Designing a minibinder against a DUF1844 domain protein

The surface covered by the binder is mostly helical, with leucines and an exposed tyrosine set among serines and charged side chains. It belongs to a DUF1844 domain-containing protein from a Deltaproteobacteria bacterium.

Target sequence: MGEERVEEKKGFKVVDKRFFARKEENAQKEETRSQESIPKITFSSFIYSLSTTCLMHLGEIPEPTTKQIQKNLPMAKQTIDLLEILAEKTKGNLTPEEDGLLKSLLTELRIRYIKAISQT

Starting binder, 74 residues: QSISVREARELIERVYEEGDEEAMRELEEVIERLGGSSAFILRDALRAVKNGDPAAMRFLLAMLERLIREAEAQ

This is the structural model for those sequences.
């Protein structure tokens, strides 16, 4: 009596591209039900979130819980470095819109970072 | 001619909550006037706000609030 895990969720049998549409249909039903409480996440959503975090660390916006400016320039730099890693790892895999957005955000955040360290 | 932070927040909320087309147009005008080199980013964020993206809403609010405050300081 084999466990279903040994069967590898039998979904492995459907990794063929021709079976892709049927597996995607079932996954979409489960994914939709699982995501009712979570907004659809796009790459743009992800980098907006990182950019907002960077602005918070730059002291441009208050920390949402305390409502106070909590400048943390090392963390702002780290967030910019993360976005740079994303730009490199996604090279060639972004839509023109996603690529343009990421590059523009990086430019904007770098400029604001330089301003922030010069005011300290 | 100039917009306050409170007014911008109200417009952003109307776009996010209701997809308000008039608020969209007013915000597009604000972005064009204040956005400078950031206008492209802000327009993209505004479109995402209309589509119900809460991360884009927080980003747009933060950026516009910052740009409005910068303009008021001049």
């Amino acid at each position: 009596m084999g466990e279903e895990r040994v069967e590898e969720k039998k979904g492995f049998k459907v990794v063929d591209k021709r079976f892709f549409a049927r597996k995607e249909e079932n996954a979409q039903k489960e994914e939709t039900r699982s995501q009712e409480s979570i907004p659809k996440i796009t790459f743009s959503s992800f980098i907006y979130s990182l950019s907002t975090t960077c602005l918070m660390h730059l002291g441009e916006i208050p920390e949402p819980t305390t409502k106070q400016i909590q400048k943390n320039l090392p963390m702002a730099k780290q967030t910019i470095d993360l976005l740079e890693i994303l730009a490199e790892k996604t090279k060639g895999n972004l839509t023109p819109e996603e690529d343009g957005l990421l590059k523009s955000l990086l430019t904007e955040l770098r400029i604001r970072y330089i301003k922030a360290i010069s005011q300290t | 001619q100039s917009i306050s932070v409170r007014e911008a927040r109200e417009l952003i909320e109307r776009v996010y909550e209701e997809g308000d087309e008039e608020a969209m147009r007013e915000l597009e005008e604000v972005i064009e006037r204040l956005g400078g080199s950031s206008a492209f980013i802000l327009r993209d964020a505004l479109r995402a706000v209309k589509n119900g993206d809460p991360a884009a809403m927080r980003f747009l609010l933060a950026m516009l609030e910052r740009l409005i405050r910068e303009a008021e300081a001049q």

All structures and outcomes here are model predictions, and none has been checked by experiment.

The binder engages mainly through its third and fourth helices. Its Ile41 lies against target Leu101, Ser104 and Leu105, and its Phe59 against target Tyr48, Ser51, Leu55 and Leu105. Each candidate adds one mutation to the best design so far.

In the Ala56Met variant, predicted recognition of the target is much poorer than in the starting design. Binder Ala56, in the fourth helix, rests against target Tyr48. Methionine also reaches target Ser44 and Ser45, but binder Asp53 loses its hydrogen bond and packing with Ser45. Despite new contacts elsewhere, the long side chain seems to crowd a close fit, so alanine stays.

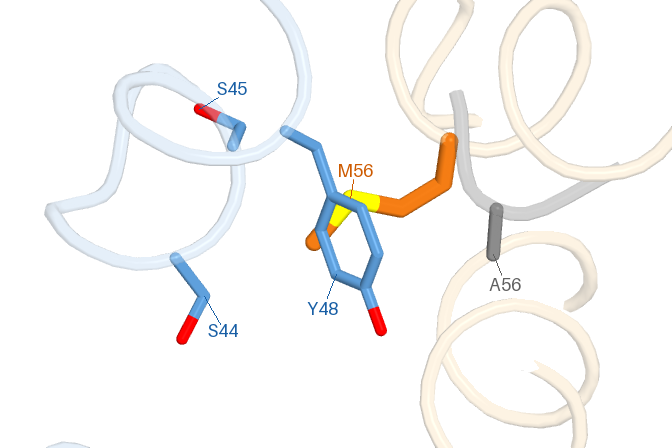
Ala56Met beside target Ser44, Ser45 and Tyr48, with the old side chain gray, the new one orange and target residues blue. Only one of the repeated predictions is pictured each time, with dashes for its possible hydrogen bonds; the description keeps to bonds found in a majority of the models.

The binder is next altered by Ala62Met, and its modelled grip is loosened. Ala62, further along the same helix, touches target Ile61. Methionine adds target Thr52 and Pro64, but the pose shifts and binder Met63 leaves target Glu108. The extra length probably cannot fit without moving the binder, and the mutation is dropped.

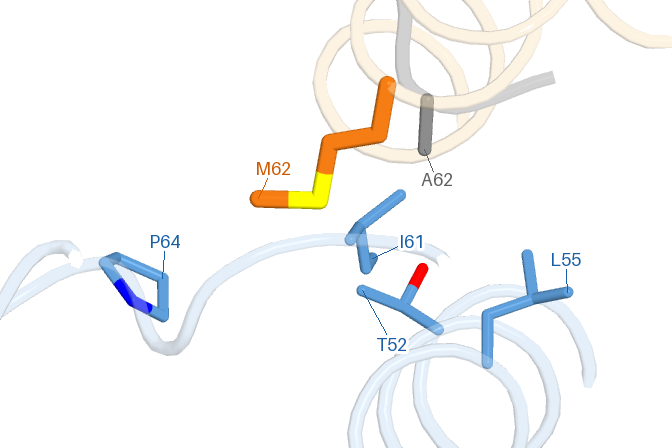
Ala62Met with target Thr52, Leu55, Ile61 and Pro64.

The Ala55Asn substitution enhances predicted affinity. Binder Ala55, early in the fourth helix, simply leans on target Ser45. Asparagine hydrogen-bonds to both the side chain and backbone of that serine and extends the packing to target Ser49. An amide can donate and accept hydrogen bonds, which plausibly suits this serine-rich patch. This candidate becomes the best design so far.

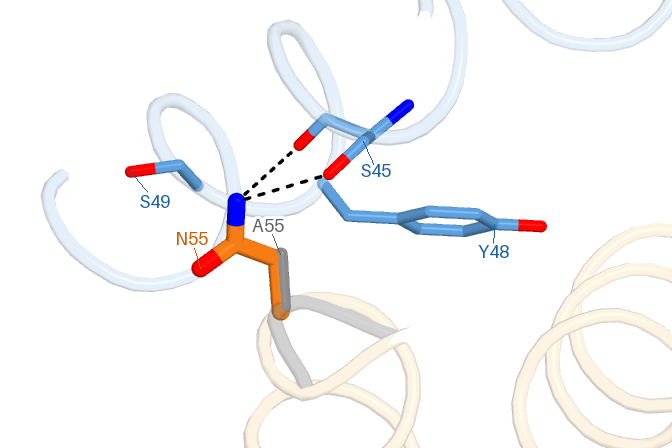
Ala55Asn with target Ser45, Tyr48 and Ser49, the old binder laid onto the new pose.

With Ala48Ser, computed recognition is about equal to that of the best design so far. Binder residue 48, in the third helix, only grazes target Tyr48 as either alanine or serine. The hydroxyl finds no partner on the target, and alanine is retained.

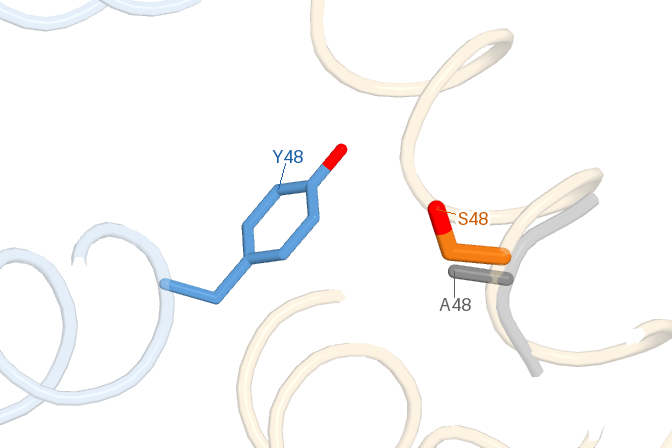
Ala48Ser near target Tyr48.

Changing the binder by Ala56Leu greatly loosens its predicted grip. Alanine fits against target Tyr48, whereas the leucine variant cannot be placed reliably, so its contacts are unknown. Together with the methionine result, this suggests that the position has little room for bulk. Alanine stays.

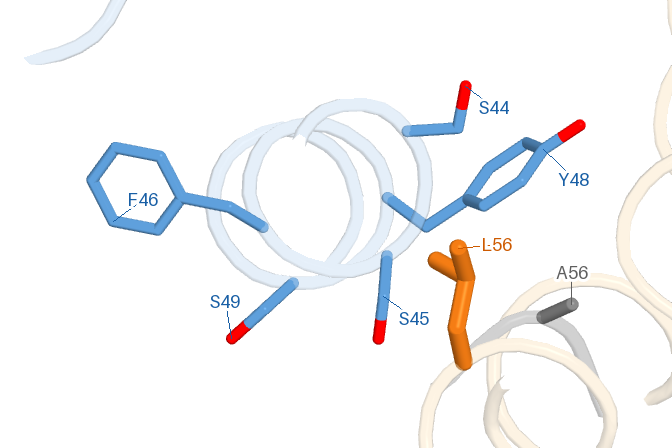
Ala56Leu laid onto the earlier design's pose, with target Ser44, Ser45, Phe46, Tyr48 and Ser49.

The Ser37Asn substitution is essentially neutral for predicted affinity. Binder Ser37, in the loop before the third helix, brushes target Glu108, while asparagine makes no lasting contact. A salt bridge appears between binder Arg47 and target Glu97 without a net benefit, and the mutation is set aside.

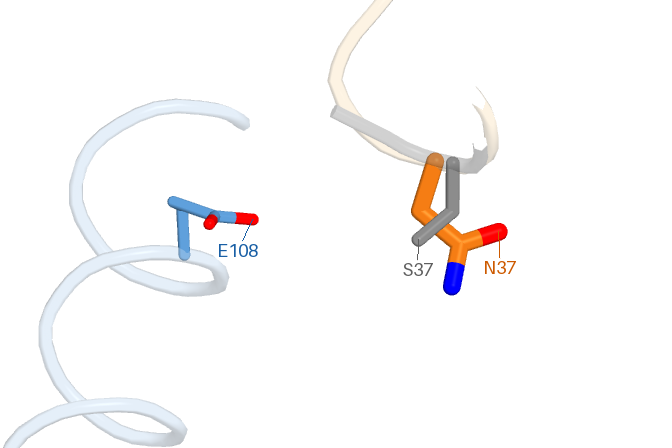
Ser37Asn near target Glu108.

In the Met63Tyr variant, modelled recognition improves over the best design so far. Binder Met63, in the fourth helix, lies against target Leu55 and Glu108. Tyrosine keeps these contacts, reaches target Arg112 and hydrogen-bonds to Glu108. Binder Ser37 also gains a hydrogen bond to Glu108, while binder Phe40 loses touch with target Ser104. A ring with a polar tip seems well matched to a spot where leucine meets charged residues. Tyr63 is carried forward with Asn55.

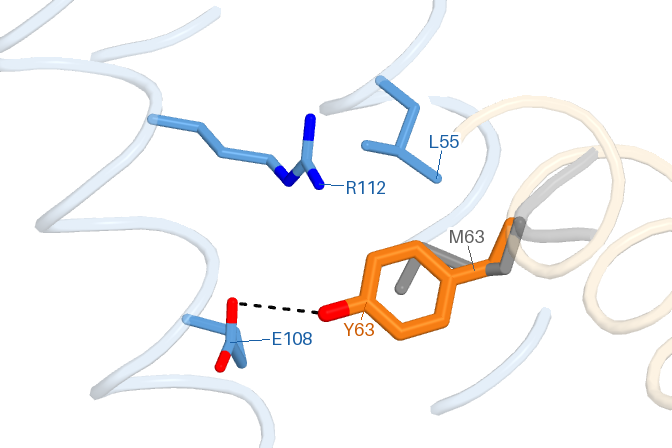
Met63Tyr with target Leu55, Glu108 and Arg112.

When the binder is altered by Ala62Val, its predicted grip stays much as it was. Valine touches target Ile61 just as alanine does. The site apparently accepts a short branched side chain more readily than the longer methionine, but gains nothing from it, so alanine remains.

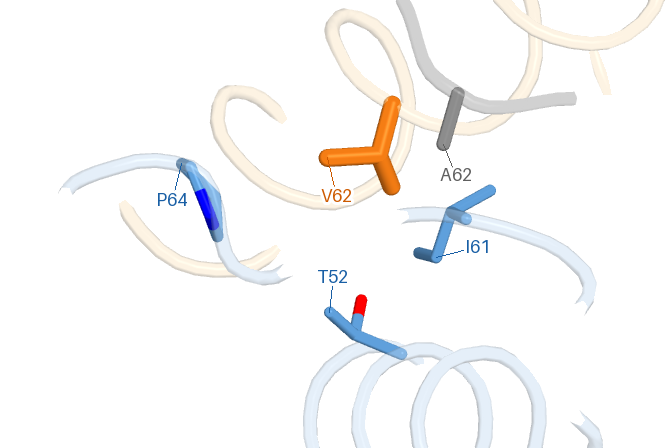
Ala62Val with target Thr52, Ile61 and Pro64.

The Arg66Ile substitution raises computed affinity. Binder Arg66, late in the fourth helix, forms a salt bridge with target Glu60 but also sits near the positive charge of target Arg112. Isoleucine gives up the bridge and nestles against target Leu55, Glu60 and Ile61, while binder Pro54 gains contact with target Pro39. Nonpolar packing and relief of repulsion probably outweigh the lost ion pair, though this mutation cannot separate the two. Ile66 joins the best design so far.

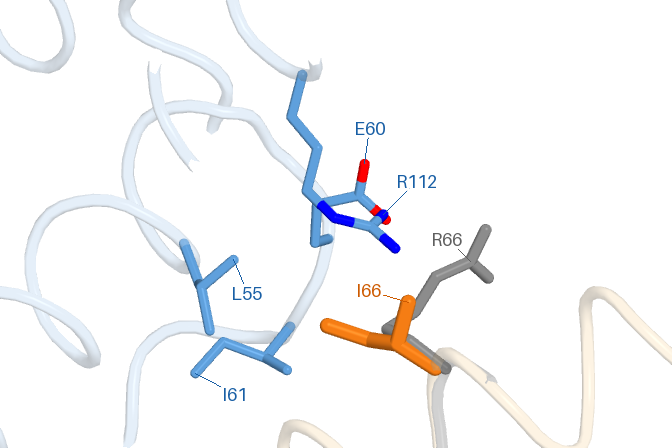
Arg66Ile with target Leu55, Glu60, Ile61 and Arg112.

For the Ser4Thr variant, predicted recognition is level with the best design so far. Neither side chain, in a loop near the binder's amino terminus, makes a persistent contact with the target. Serine is kept.

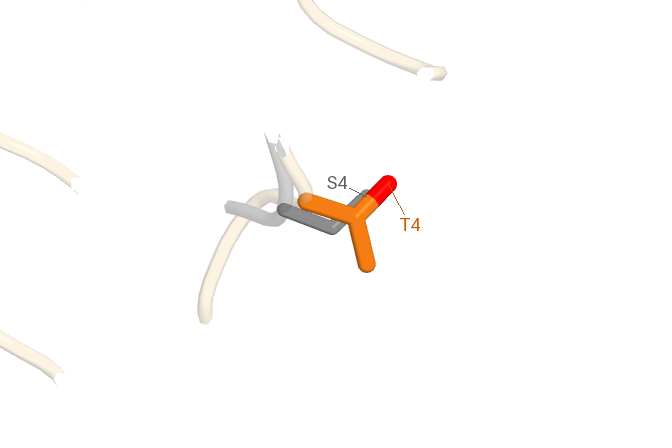
Ser4Thr, with no target residue close enough to be drawn.

Phe40Tyr leaves the binder's modelled grip about the same. Binder Phe40, in the third helix, lies over target Gly100 and Leu101, where glycine's lack of a side chain leaves room for a ring. Tyrosine preserves this and hydrogen-bonds to the backbone of target Glu97. Among other rearrangements, however, binder Tyr63 loses its bond to target Glu108 and binder Pro54 leaves target Pro39. Gains and losses may cancel, and phenylalanine stays.

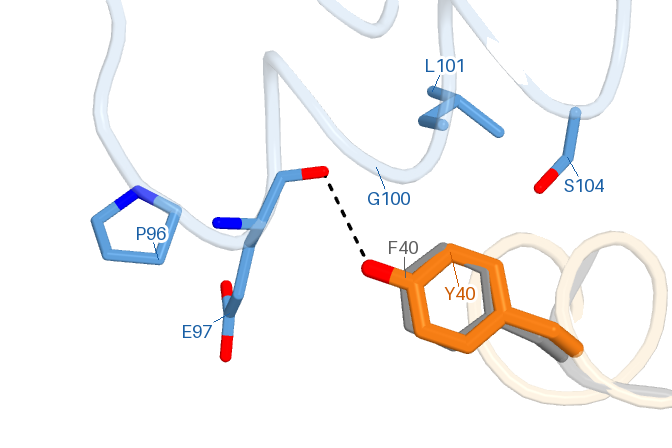
Phe40Tyr with target Pro96, Glu97, Gly100, Leu101 and Ser104.

The Ser37Arg substitution has no clear effect on predicted affinity. Binder Ser37 now hydrogen-bonds to target Glu108, and arginine replaces that with packing and a salt bridge. Binder Tyr63 loses its own bond to the same glutamate, so this looks like an exchange of partners. Serine is retained.

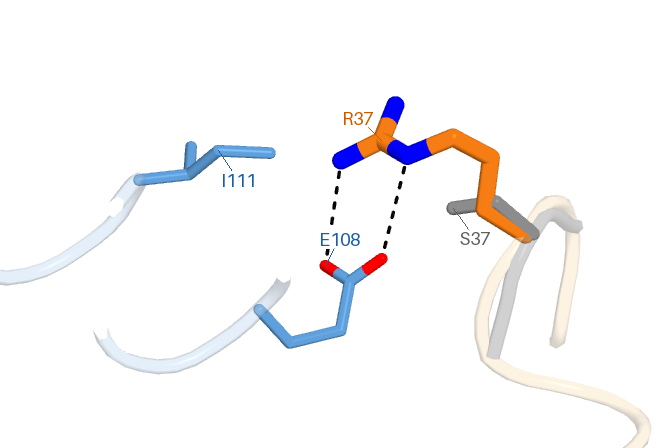
Ser37Arg with target Glu108 and Ile111.

In the Asp44Glu variant, computed recognition roughly matches the best design so far. Binder Asp44, in the third helix, hydrogen-bonds to target Tyr48 and touches target Leu101. Glutamate bonds to Tyr48 through the backbone instead and loses the Leu101 contact, as does binder Phe40. Binder Tyr63 switches its hydrogen bond from target Glu108 to Arg112 and settles against Leu55. These adjustments may compensate, and the mutation is not adopted.

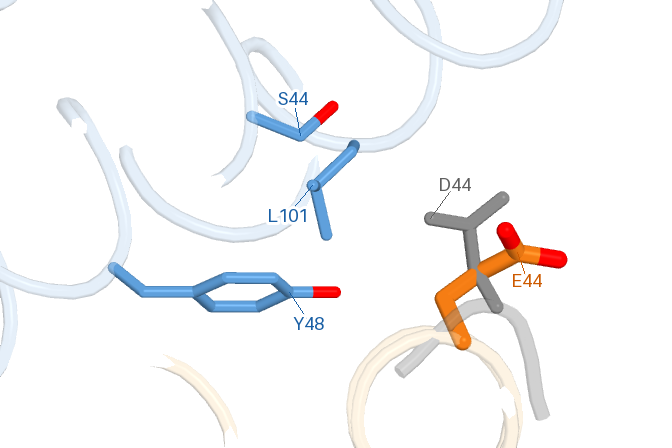
Asp44Glu with target Ser44, Tyr48 and Leu101.

Altering the binder by Asp44Pro keeps its predicted grip about as it was. Proline also has a backbone hydrogen bond to target Tyr48, and it touches target Glu97 in place of Leu101. Binder Phe40 loses its contacts with target Gly100 and Leu101, and binder Ile41 trades Leu101 for Glu108. Proline often disturbs helices, and the contacts do not explain its tolerance here. Aspartate stays, although its side chain appears dispensable.

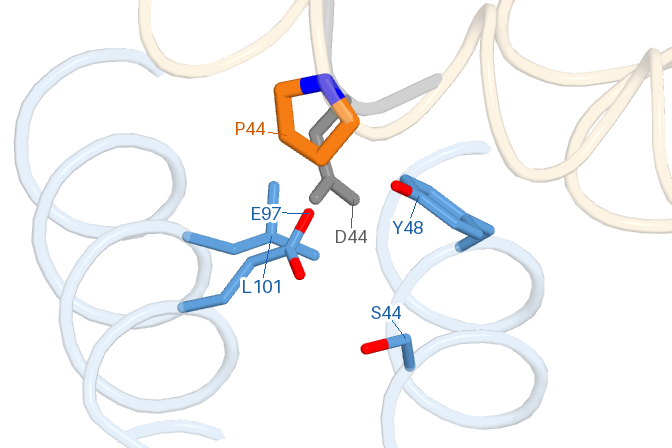
Asp44Pro with target Ser44, Tyr48, Glu97 and Leu101.

The Glu17Gln substitution is close to neutral for modelled affinity. Binder Glu17, in the first helix, only skims target Arg33, and glutamine has no stable contact. Such a peripheral charge probably contributes little, and the mutation is left out.

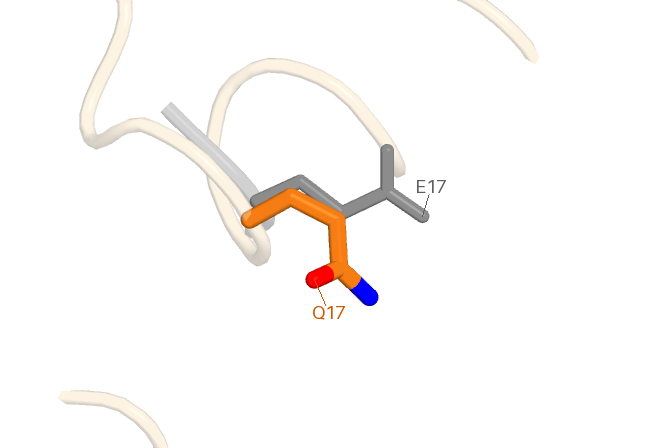
Glu17Gln, with no target residue near enough to be drawn.

With Pro54Ala, predicted recognition is about equal to that of the best design so far. Binder Pro54 starts the fourth helix and rests on target Pro39, a contact that alanine loses. That contact therefore seems minor, and proline is kept.

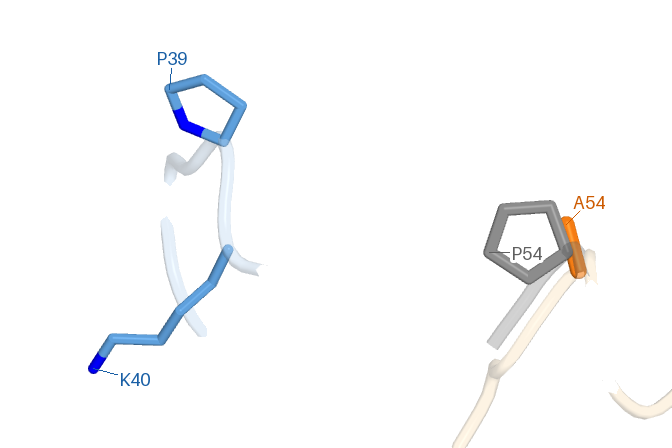
Pro54Ala with target Pro39 and Lys40.

The best design overall combines Ala55Asn, Met63Tyr and Arg66Ile, all in the fourth helix. It is predicted to bind far better than the starting design, and its interface is modelled with confidence.

Final sequence: QSISVREARELIERVYEEGDEEAMRELEEVIERLGGSSAFILRDALRAVKNGDPNAMRFLLAYLEILIREAEAQ

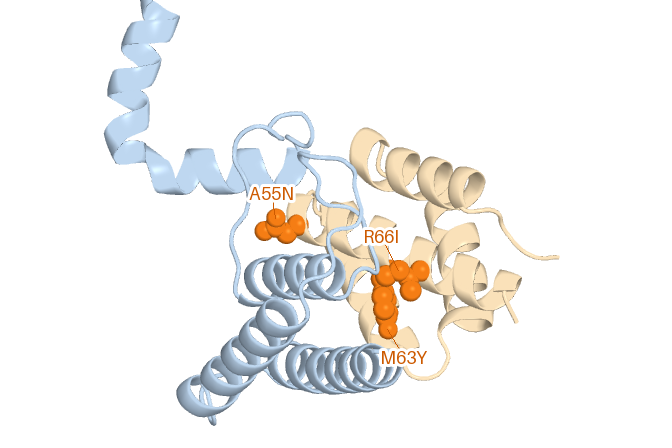
The final complex, with the target pale blue, the binder pale orange and the side chains that differ from the start as orange spheres.

For this target, the predictions favor a nonpolar centre with well-placed polar groups around it. Binder Ile41 and Phe59 cover the target's leucines, Ala45 and Ala56 lie against target Tyr48, and a ring at position 40 covers target Gly100. Around them, binder Asp53 bonds to target Ser45, Ser38 to Glu108 and Glu70 to Arg112. Of these binder positions only 40 and 56 are varied, so the roles of the others rest on the modelled structure.

The predicted gains come from an amide at binder position 55 facing target Ser45, a tyrosine at 63 beside target Glu108, and a branched nonpolar side chain at 66 against target Leu55 and Ile61. Tyr63's bond to Glu108 disappears in several candidates at no clear cost, so it is unlikely to be the whole explanation there.

The predictions argue against bulk at binder position 56, where alanine is strongly preferred, against a long side chain at 62, and against arginine at 66 near target Arg112. The mutations tried at binder positions 4, 17, 37, 40, 44, 48 and 54 make little difference, even when they add a hydrogen bond or salt bridge.